# Interface mutations in a minibinder designed against a bacterial acylphosphatase

The starting design was a 77-residue helical minibinder that lay against a bacterial acylphosphatase mainly through its third helix. Nothing was assayed: all structures and effects on binding were model predictions.

Target sequence: MAGPADARGHPGDGGHDVGDGGTRAVRLEVRGHVQGVGFRWFVREKARRWGCQGWVRNHPDGTVLIVVRGESHQVGGLLEDVRRGPPGARVDAIHEHPAHDDDFPHPFEIRKDR

Starting design: SPKKRYKKKFKEFLKLLSELIKKGNSEEAKEFIKEIEKFMKIRKKLNEDDPDILDMLFYKVTSSAERIKEILERDSQ

Residues belong to the binder unless marked as the target's. On helix 3, Asp52 and Asp55 formed salt bridges with target Arg40. Asp55 also rested on target Gly36 and hydrogen-bonded to the backbone of target loop residues Val37 and Gly38. Met56 met target Trp41, Phe58 covered target Val37, and Thr62 and Glu66 leaned on target Pro87. Tyr59 lay across target Gly38, Trp41, Phe42 and Glu45, hydrogen-bonding to the last. From helix 1, Arg5 hydrogen-bonded to the backbone of target Gly36.

Each candidate was made from the working design, which was replaced only when predicted binding improved.

## Arg5Phe + Asp52Tyr

Arg5Phe + Asp52Tyr was predicted to bind far more weakly. No reliable pose emerged. The aromatic side chains probably sacrificed the hydrogen bond to target Gly36 and the salt bridge to target Arg40, though their effects could not be separated.

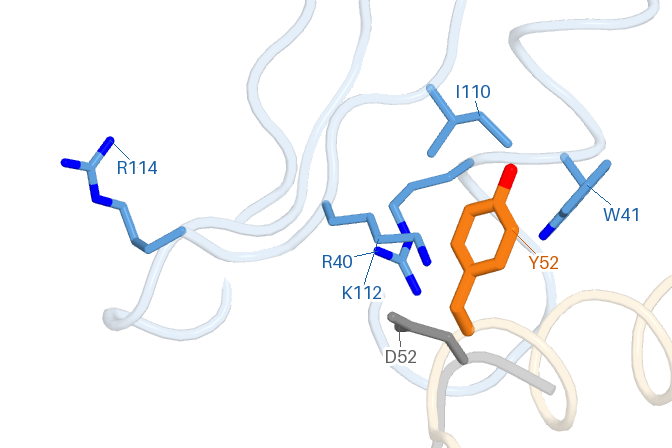
Asp52Tyr, with the old side chain in gray, the new in orange, and target Arg40, Trp41, Ile110, Lys112 and Arg114 in blue. Dashes in these pictures mark polar contacts in a single prediction; a bond that most other predictions lack is treated as absent in the text.

## Asp52Val + Glu66Arg

Computed binding went down sharply with Asp52Val + Glu66Arg, and the binder's placement became uncertain. Valine could not pair with target Arg40, while arginine reversed the charge beside target Pro87. Losing acidic groups may have been costly against a site containing basic residues.

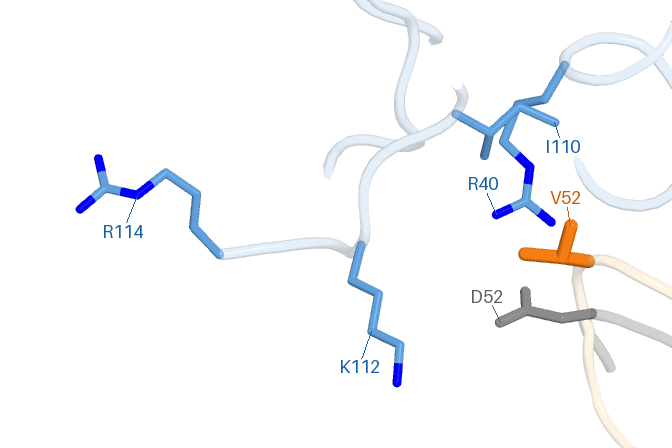
Asp52Val with target Arg40, Ile110, Lys112 and Arg114.

## Phe58Asn

Phe58Asn was expected to reduce affinity greatly. This mutation alone left the complex poorly defined, suggesting that a small polar amide could not replace the ring's hydrophobic cover over target Val37.

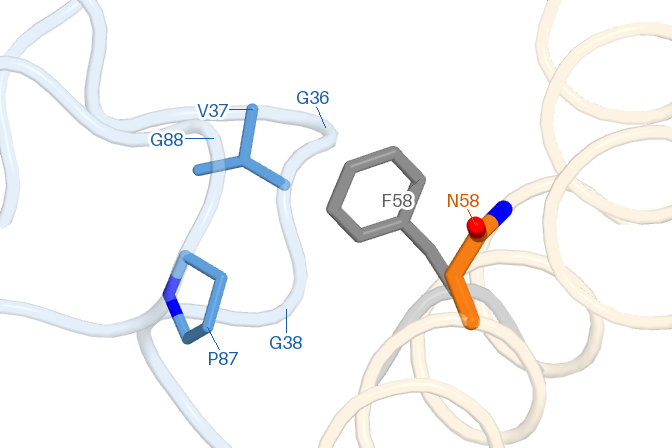
Phe58Asn near target Val37, Pro87 and Gly88.

## Arg5Leu + Asp55Leu

The Arg5Leu + Asp55Leu candidate was predicted to bind much more weakly and had no dependable pose. Leucine side chains could reproduce neither the hydrogen bonds to the target's Gly36–Gly38 backbone nor the salt bridge from Asp55 to target Arg40, a plausible reason for the loss.

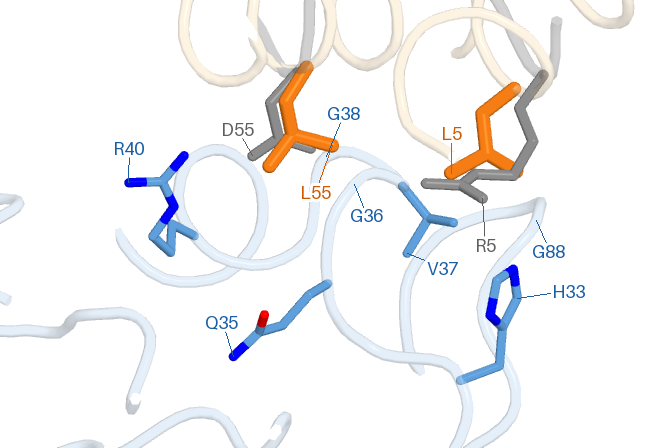
Arg5Leu + Asp55Leu laid onto the earlier pose, with target Gly36, Val37, Gly38 and Arg40.

## Tyr59Ile

With Tyr59Ile, computed binding went down steeply. New contacts could not be assigned, but the shorter, branched isoleucine presumably failed to span target Trp41 and Phe42, and it had no hydroxyl to offer target Glu45.

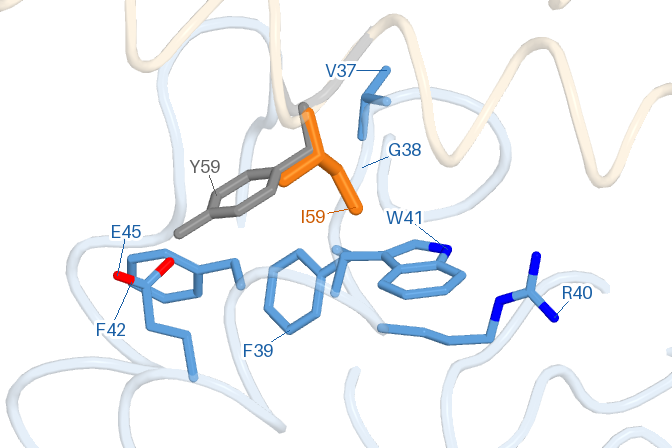
Tyr59Ile superposed on the earlier pose, with target Gly38, Trp41, Phe42 and Glu45.

## Met56Val + Tyr59Asn

A large reduction in affinity was expected for Met56Val + Tyr59Asn. Both original side chains had rested on target Trp41, so shortening them probably stripped away hydrophobic packing, although the modelled complex was too uncertain to show this.

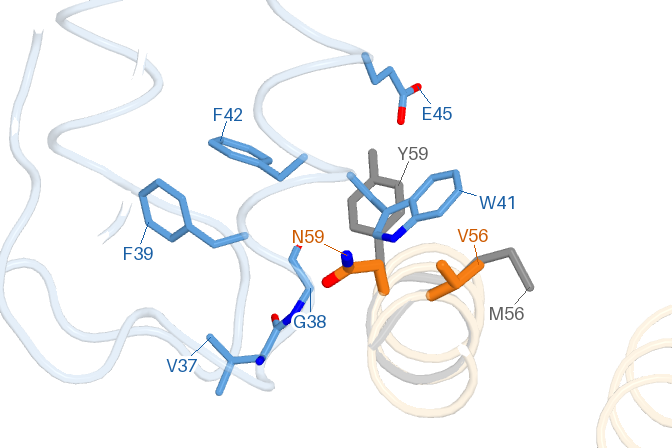
Met56Val + Tyr59Asn laid onto the earlier pose, with target Trp41, Phe42 and Glu45.

## Lys9Tyr

Lys9Tyr left computed binding essentially unchanged. On helix 1, the lysine had made no lasting contact with the target, and the tyrosine only grazed target Gly88, apparently too lightly to matter. The starting sequence remained the working design.

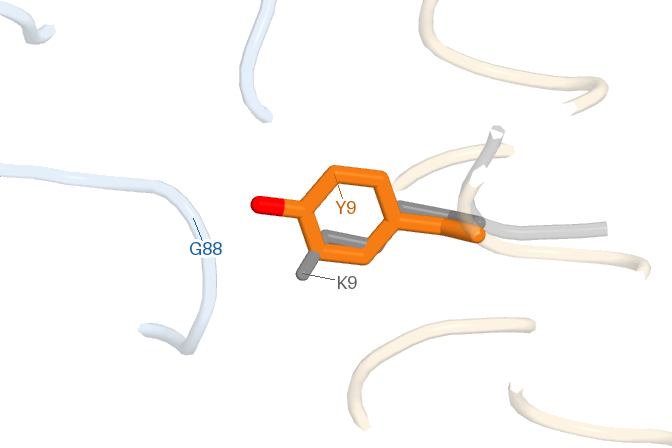
Lys9Tyr beside target Gly88.

## Arg5Trp + Asp52Asn

Arg5Trp + Asp52Asn was predicted to bind more weakly. Position 5 traded its hydrogen bond to target Gly36 for a glancing contact with target His33. Asn52 still reached target Arg40, but through a hydrogen bond instead of a salt bridge. Either exchange could have contributed.

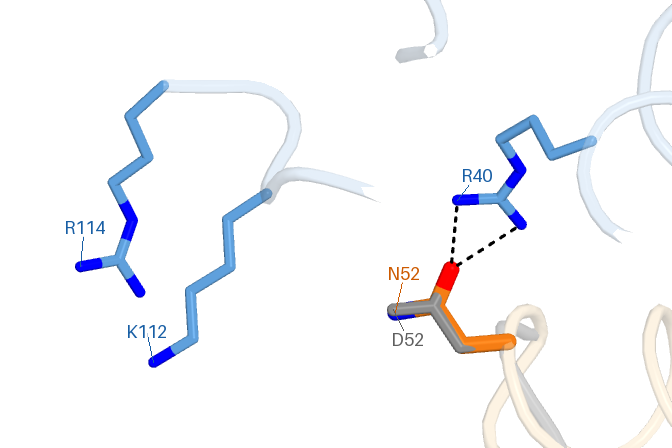
Asp52Asn with target Arg40, Lys112 and Arg114.

## Phe58Gln + Tyr59Arg

Phe58Gln + Tyr59Arg was expected to reduce affinity severely, and no clear binding mode remained. Polar and charged side chains probably made poor substitutes for the rings that had covered target Val37, Trp41 and Phe42.

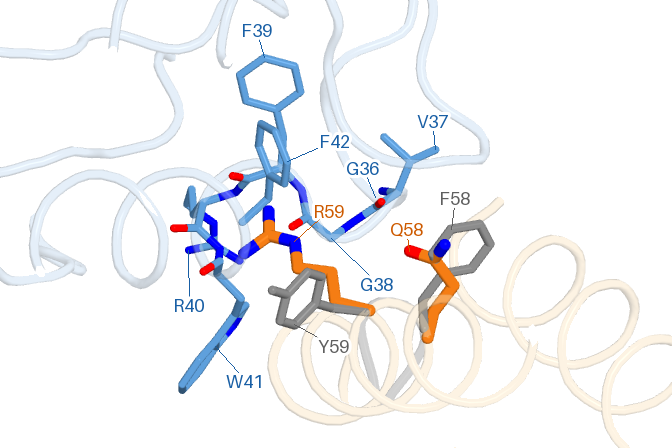
Phe58Gln + Tyr59Arg superposed on the earlier pose, with target Val37, Trp41 and Phe42.

## Asp55Asn + Thr62Arg

Computed binding fell far with Asp55Asn + Thr62Arg, leaving the pose unresolved. Asparagine kept the shape of aspartate but lacked the charge that paired with target Arg40. Arginine might also have crowded target Pro87, where the compact threonine had sat.

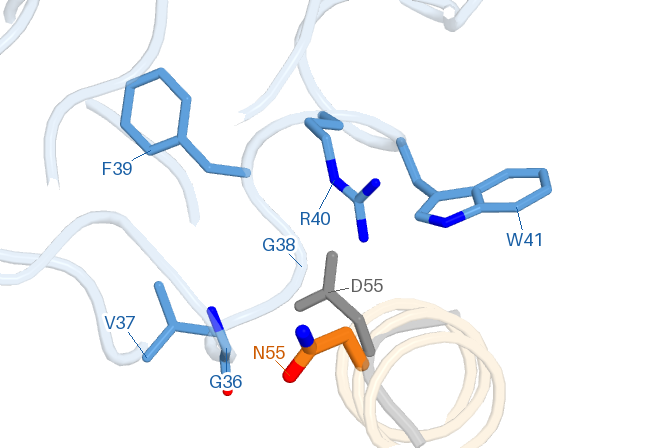
Asp55Asn laid onto the earlier pose, with target Gly36, Val37, Gly38 and Arg40.

## Lys9Tyr + Pro51Glu

Lys9Tyr + Pro51Glu was predicted to bind more tightly and became the working design. Tyr9 again brushed target Gly88, while position 51 made no persistent target contact before or after. Because Lys9Tyr alone had been neutral, the gain appeared to require Pro51Glu, by itself or together with the tyrosine. Glutamate may have steadied helix 3 or added attraction toward target Arg40, but the contacts did not establish why.

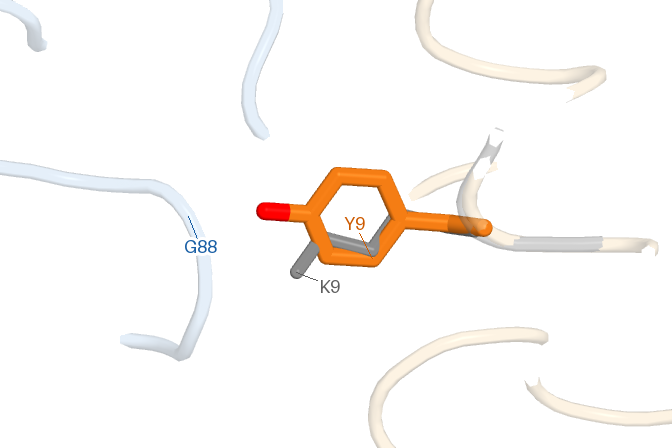
Lys9Tyr with target Gly88.

## Glu48Ile

Glu48Ile was expected to reduce affinity and was not kept. Neither residue at this binder loop position engaged the target steadily, so the contacts offered no explanation. Lost negative charge or an altered loop was a possible cause.

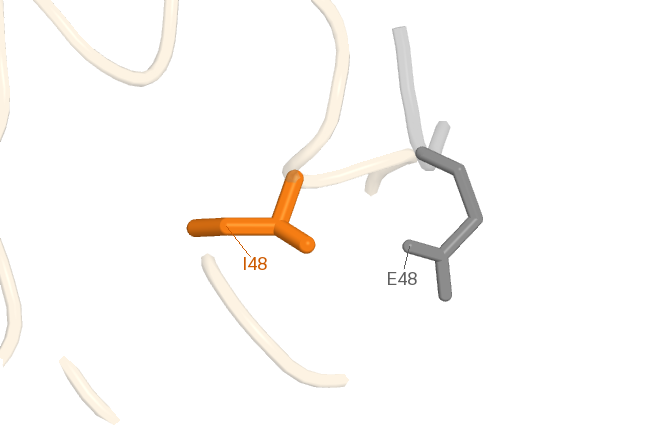
Glu48Ile, with the old binder laid onto the new pose and no target residue close enough to draw.

## Asp55Gln + Tyr59Phe

Much weaker binding was predicted for Asp55Gln + Tyr59Phe, with no trustworthy pose. The longer, neutral glutamine probably fitted the target loop and target Arg40 poorly. Phenylalanine kept the ring but dropped the hydroxyl that had bonded to target Glu45. Neither mutation was tested alone.

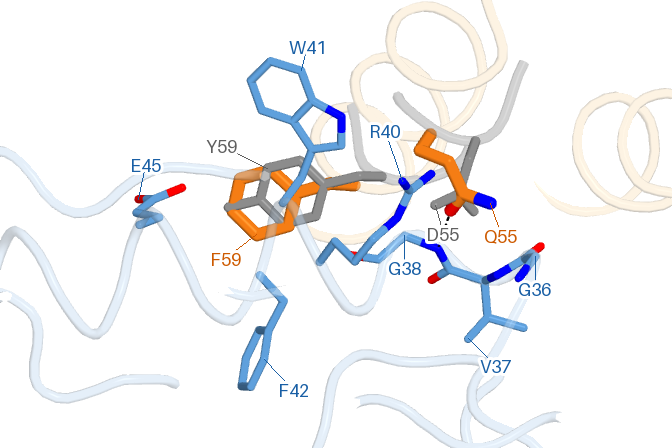
Asp55Gln + Tyr59Phe with target Val37, Gly38, Arg40, Trp41, Phe42 and Glu45.

## Arg5Tyr + Asp52Phe

Computed binding went down with Arg5Tyr + Asp52Phe. Tyr5 left target Gly36, lay against target His33 and Val37, and hydrogen-bonded to the backbone of target Gly88. Phe52 settled on target Trp41 and Ile110, while Glu51 took over the salt bridge to target Arg40. The new contacts apparently did not compensate for the original ones.

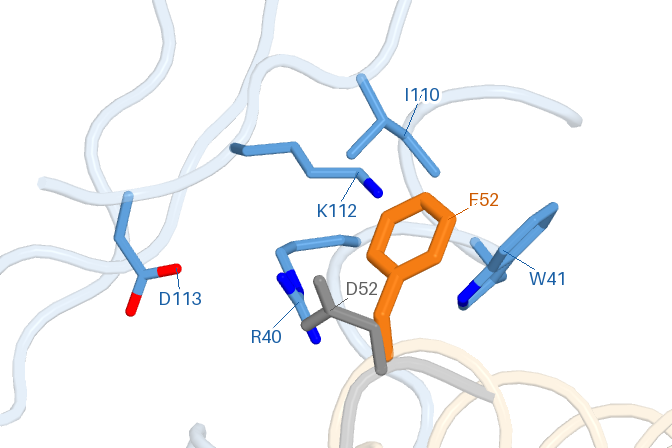
Asp52Phe with target Arg40, Trp41, Ile110 and Lys112.

## Phe58Trp + Glu66Asn

Phe58Trp + Glu66Asn was expected to reduce affinity greatly, and the binder could not be placed reliably. Tryptophan may have been too bulky beside target Val37, or the shorter asparagine may have lost the contact with target Pro87.

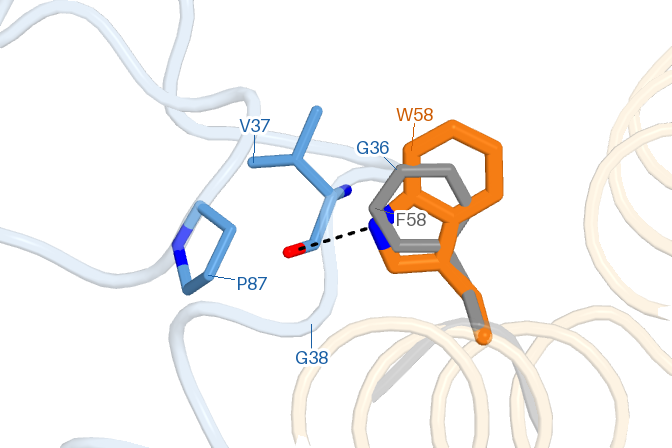
Phe58Trp with target Gly36, Val37, Gly38 and Pro87.

## Arg5Leu + Glu73Lys

Arg5Leu + Glu73Lys was expected to enhance affinity, and both mutations joined the working design. Position 5 exchanged its hydrogen bond for light contact with target Gly36 and Val37. Position 73, on helix 3, had no stable target contact in either form. The gain could not be assigned to either mutation, but tolerance of Leu5 here suggested that Asp55Leu had driven the loss with Arg5Leu + Asp55Leu.

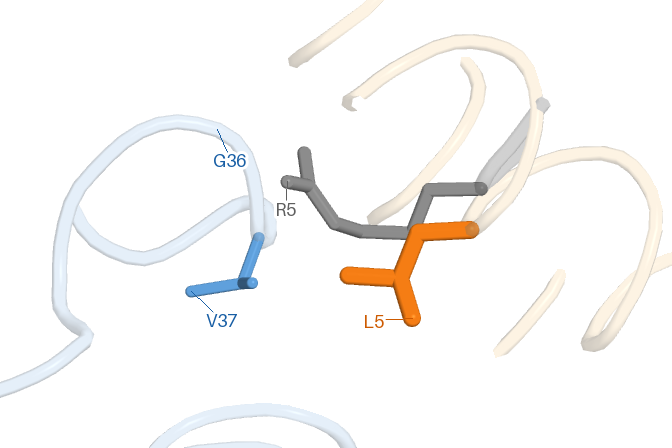
Arg5Leu beside target Gly36 and Val37.

## Ile21Lys

With Ile21Lys, computed binding went up, and the mutation was retained. Neither side chain at this helix 1 position held a contact with the target. Elsewhere, Pro2 came to rest on target Gly36, and the packing of Asp55 moved from target Gly36 to target Gly38. The benefit was presumably indirect, perhaps a small shift in how the helices sat.

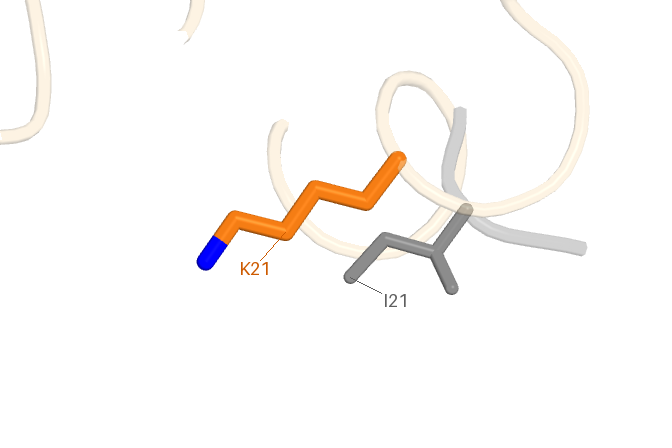
Ile21Lys, with no target residue near enough to draw.

## Final design: Arg5Leu + Lys9Tyr + Ile21Lys + Pro51Glu + Glu73Lys

The best design overall carried these five mutations and was predicted to bind far more tightly than the start, with a confidently modelled interface.

Final sequence: SPKKLYKKYFKEFLKLLSELKKKGNSEEAKEFIKEIEKFMKIRKKLNEDDEDILDMLFYKVTSSAERIKEILKRDSQ

Helix 3 kept its principal partners, although Tyr59 now lay against target Glu45 without the hydrogen bond. Asp52 formed salt bridges with target Lys112 as well as target Arg40, and Asp55 also touched target Trp41. On helix 1, Pro2 met target Gly36, while Tyr9 rested on target Pro87 and Gly88 and hydrogen-bonded to the latter's backbone.

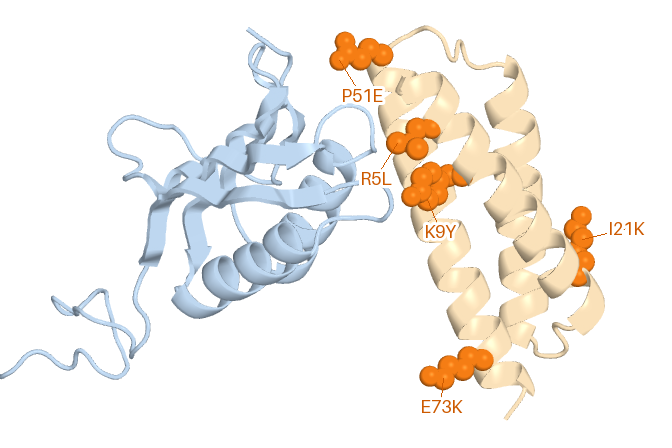
The final complex, with the target in pale blue, the binder in pale orange and side chains that differ from the start as orange spheres.

## What the predictions favored

Against this target, the predictions favored a helix presenting acidic residues next to a hydrophobic patch. Asp52 and Asp55 faced target Arg40, with Asp55 also accepting hydrogen bonds from the target loop. Phe58 covered target Val37, Met56 met target Trp41, and Tyr59 spanned target Trp41 and Phe42. Thr62, Glu66 and Tyr9 bordered target Pro87. The case for aromatic rings at 58 and 59 was the most direct, since it included single mutations, whereas the aspartates were changed only alongside other residues.

The predictions argued against neutralizing either aspartate, replacing those rings with smaller or polar side chains, or putting isoleucine at loop position 48. Position 5 tolerated leucine, while aromatic residues there were tried only together with loss of Asp52. Every predicted gain came from keeping the contact residues of helix 3 and changing positions at the rim of the interface or away from it.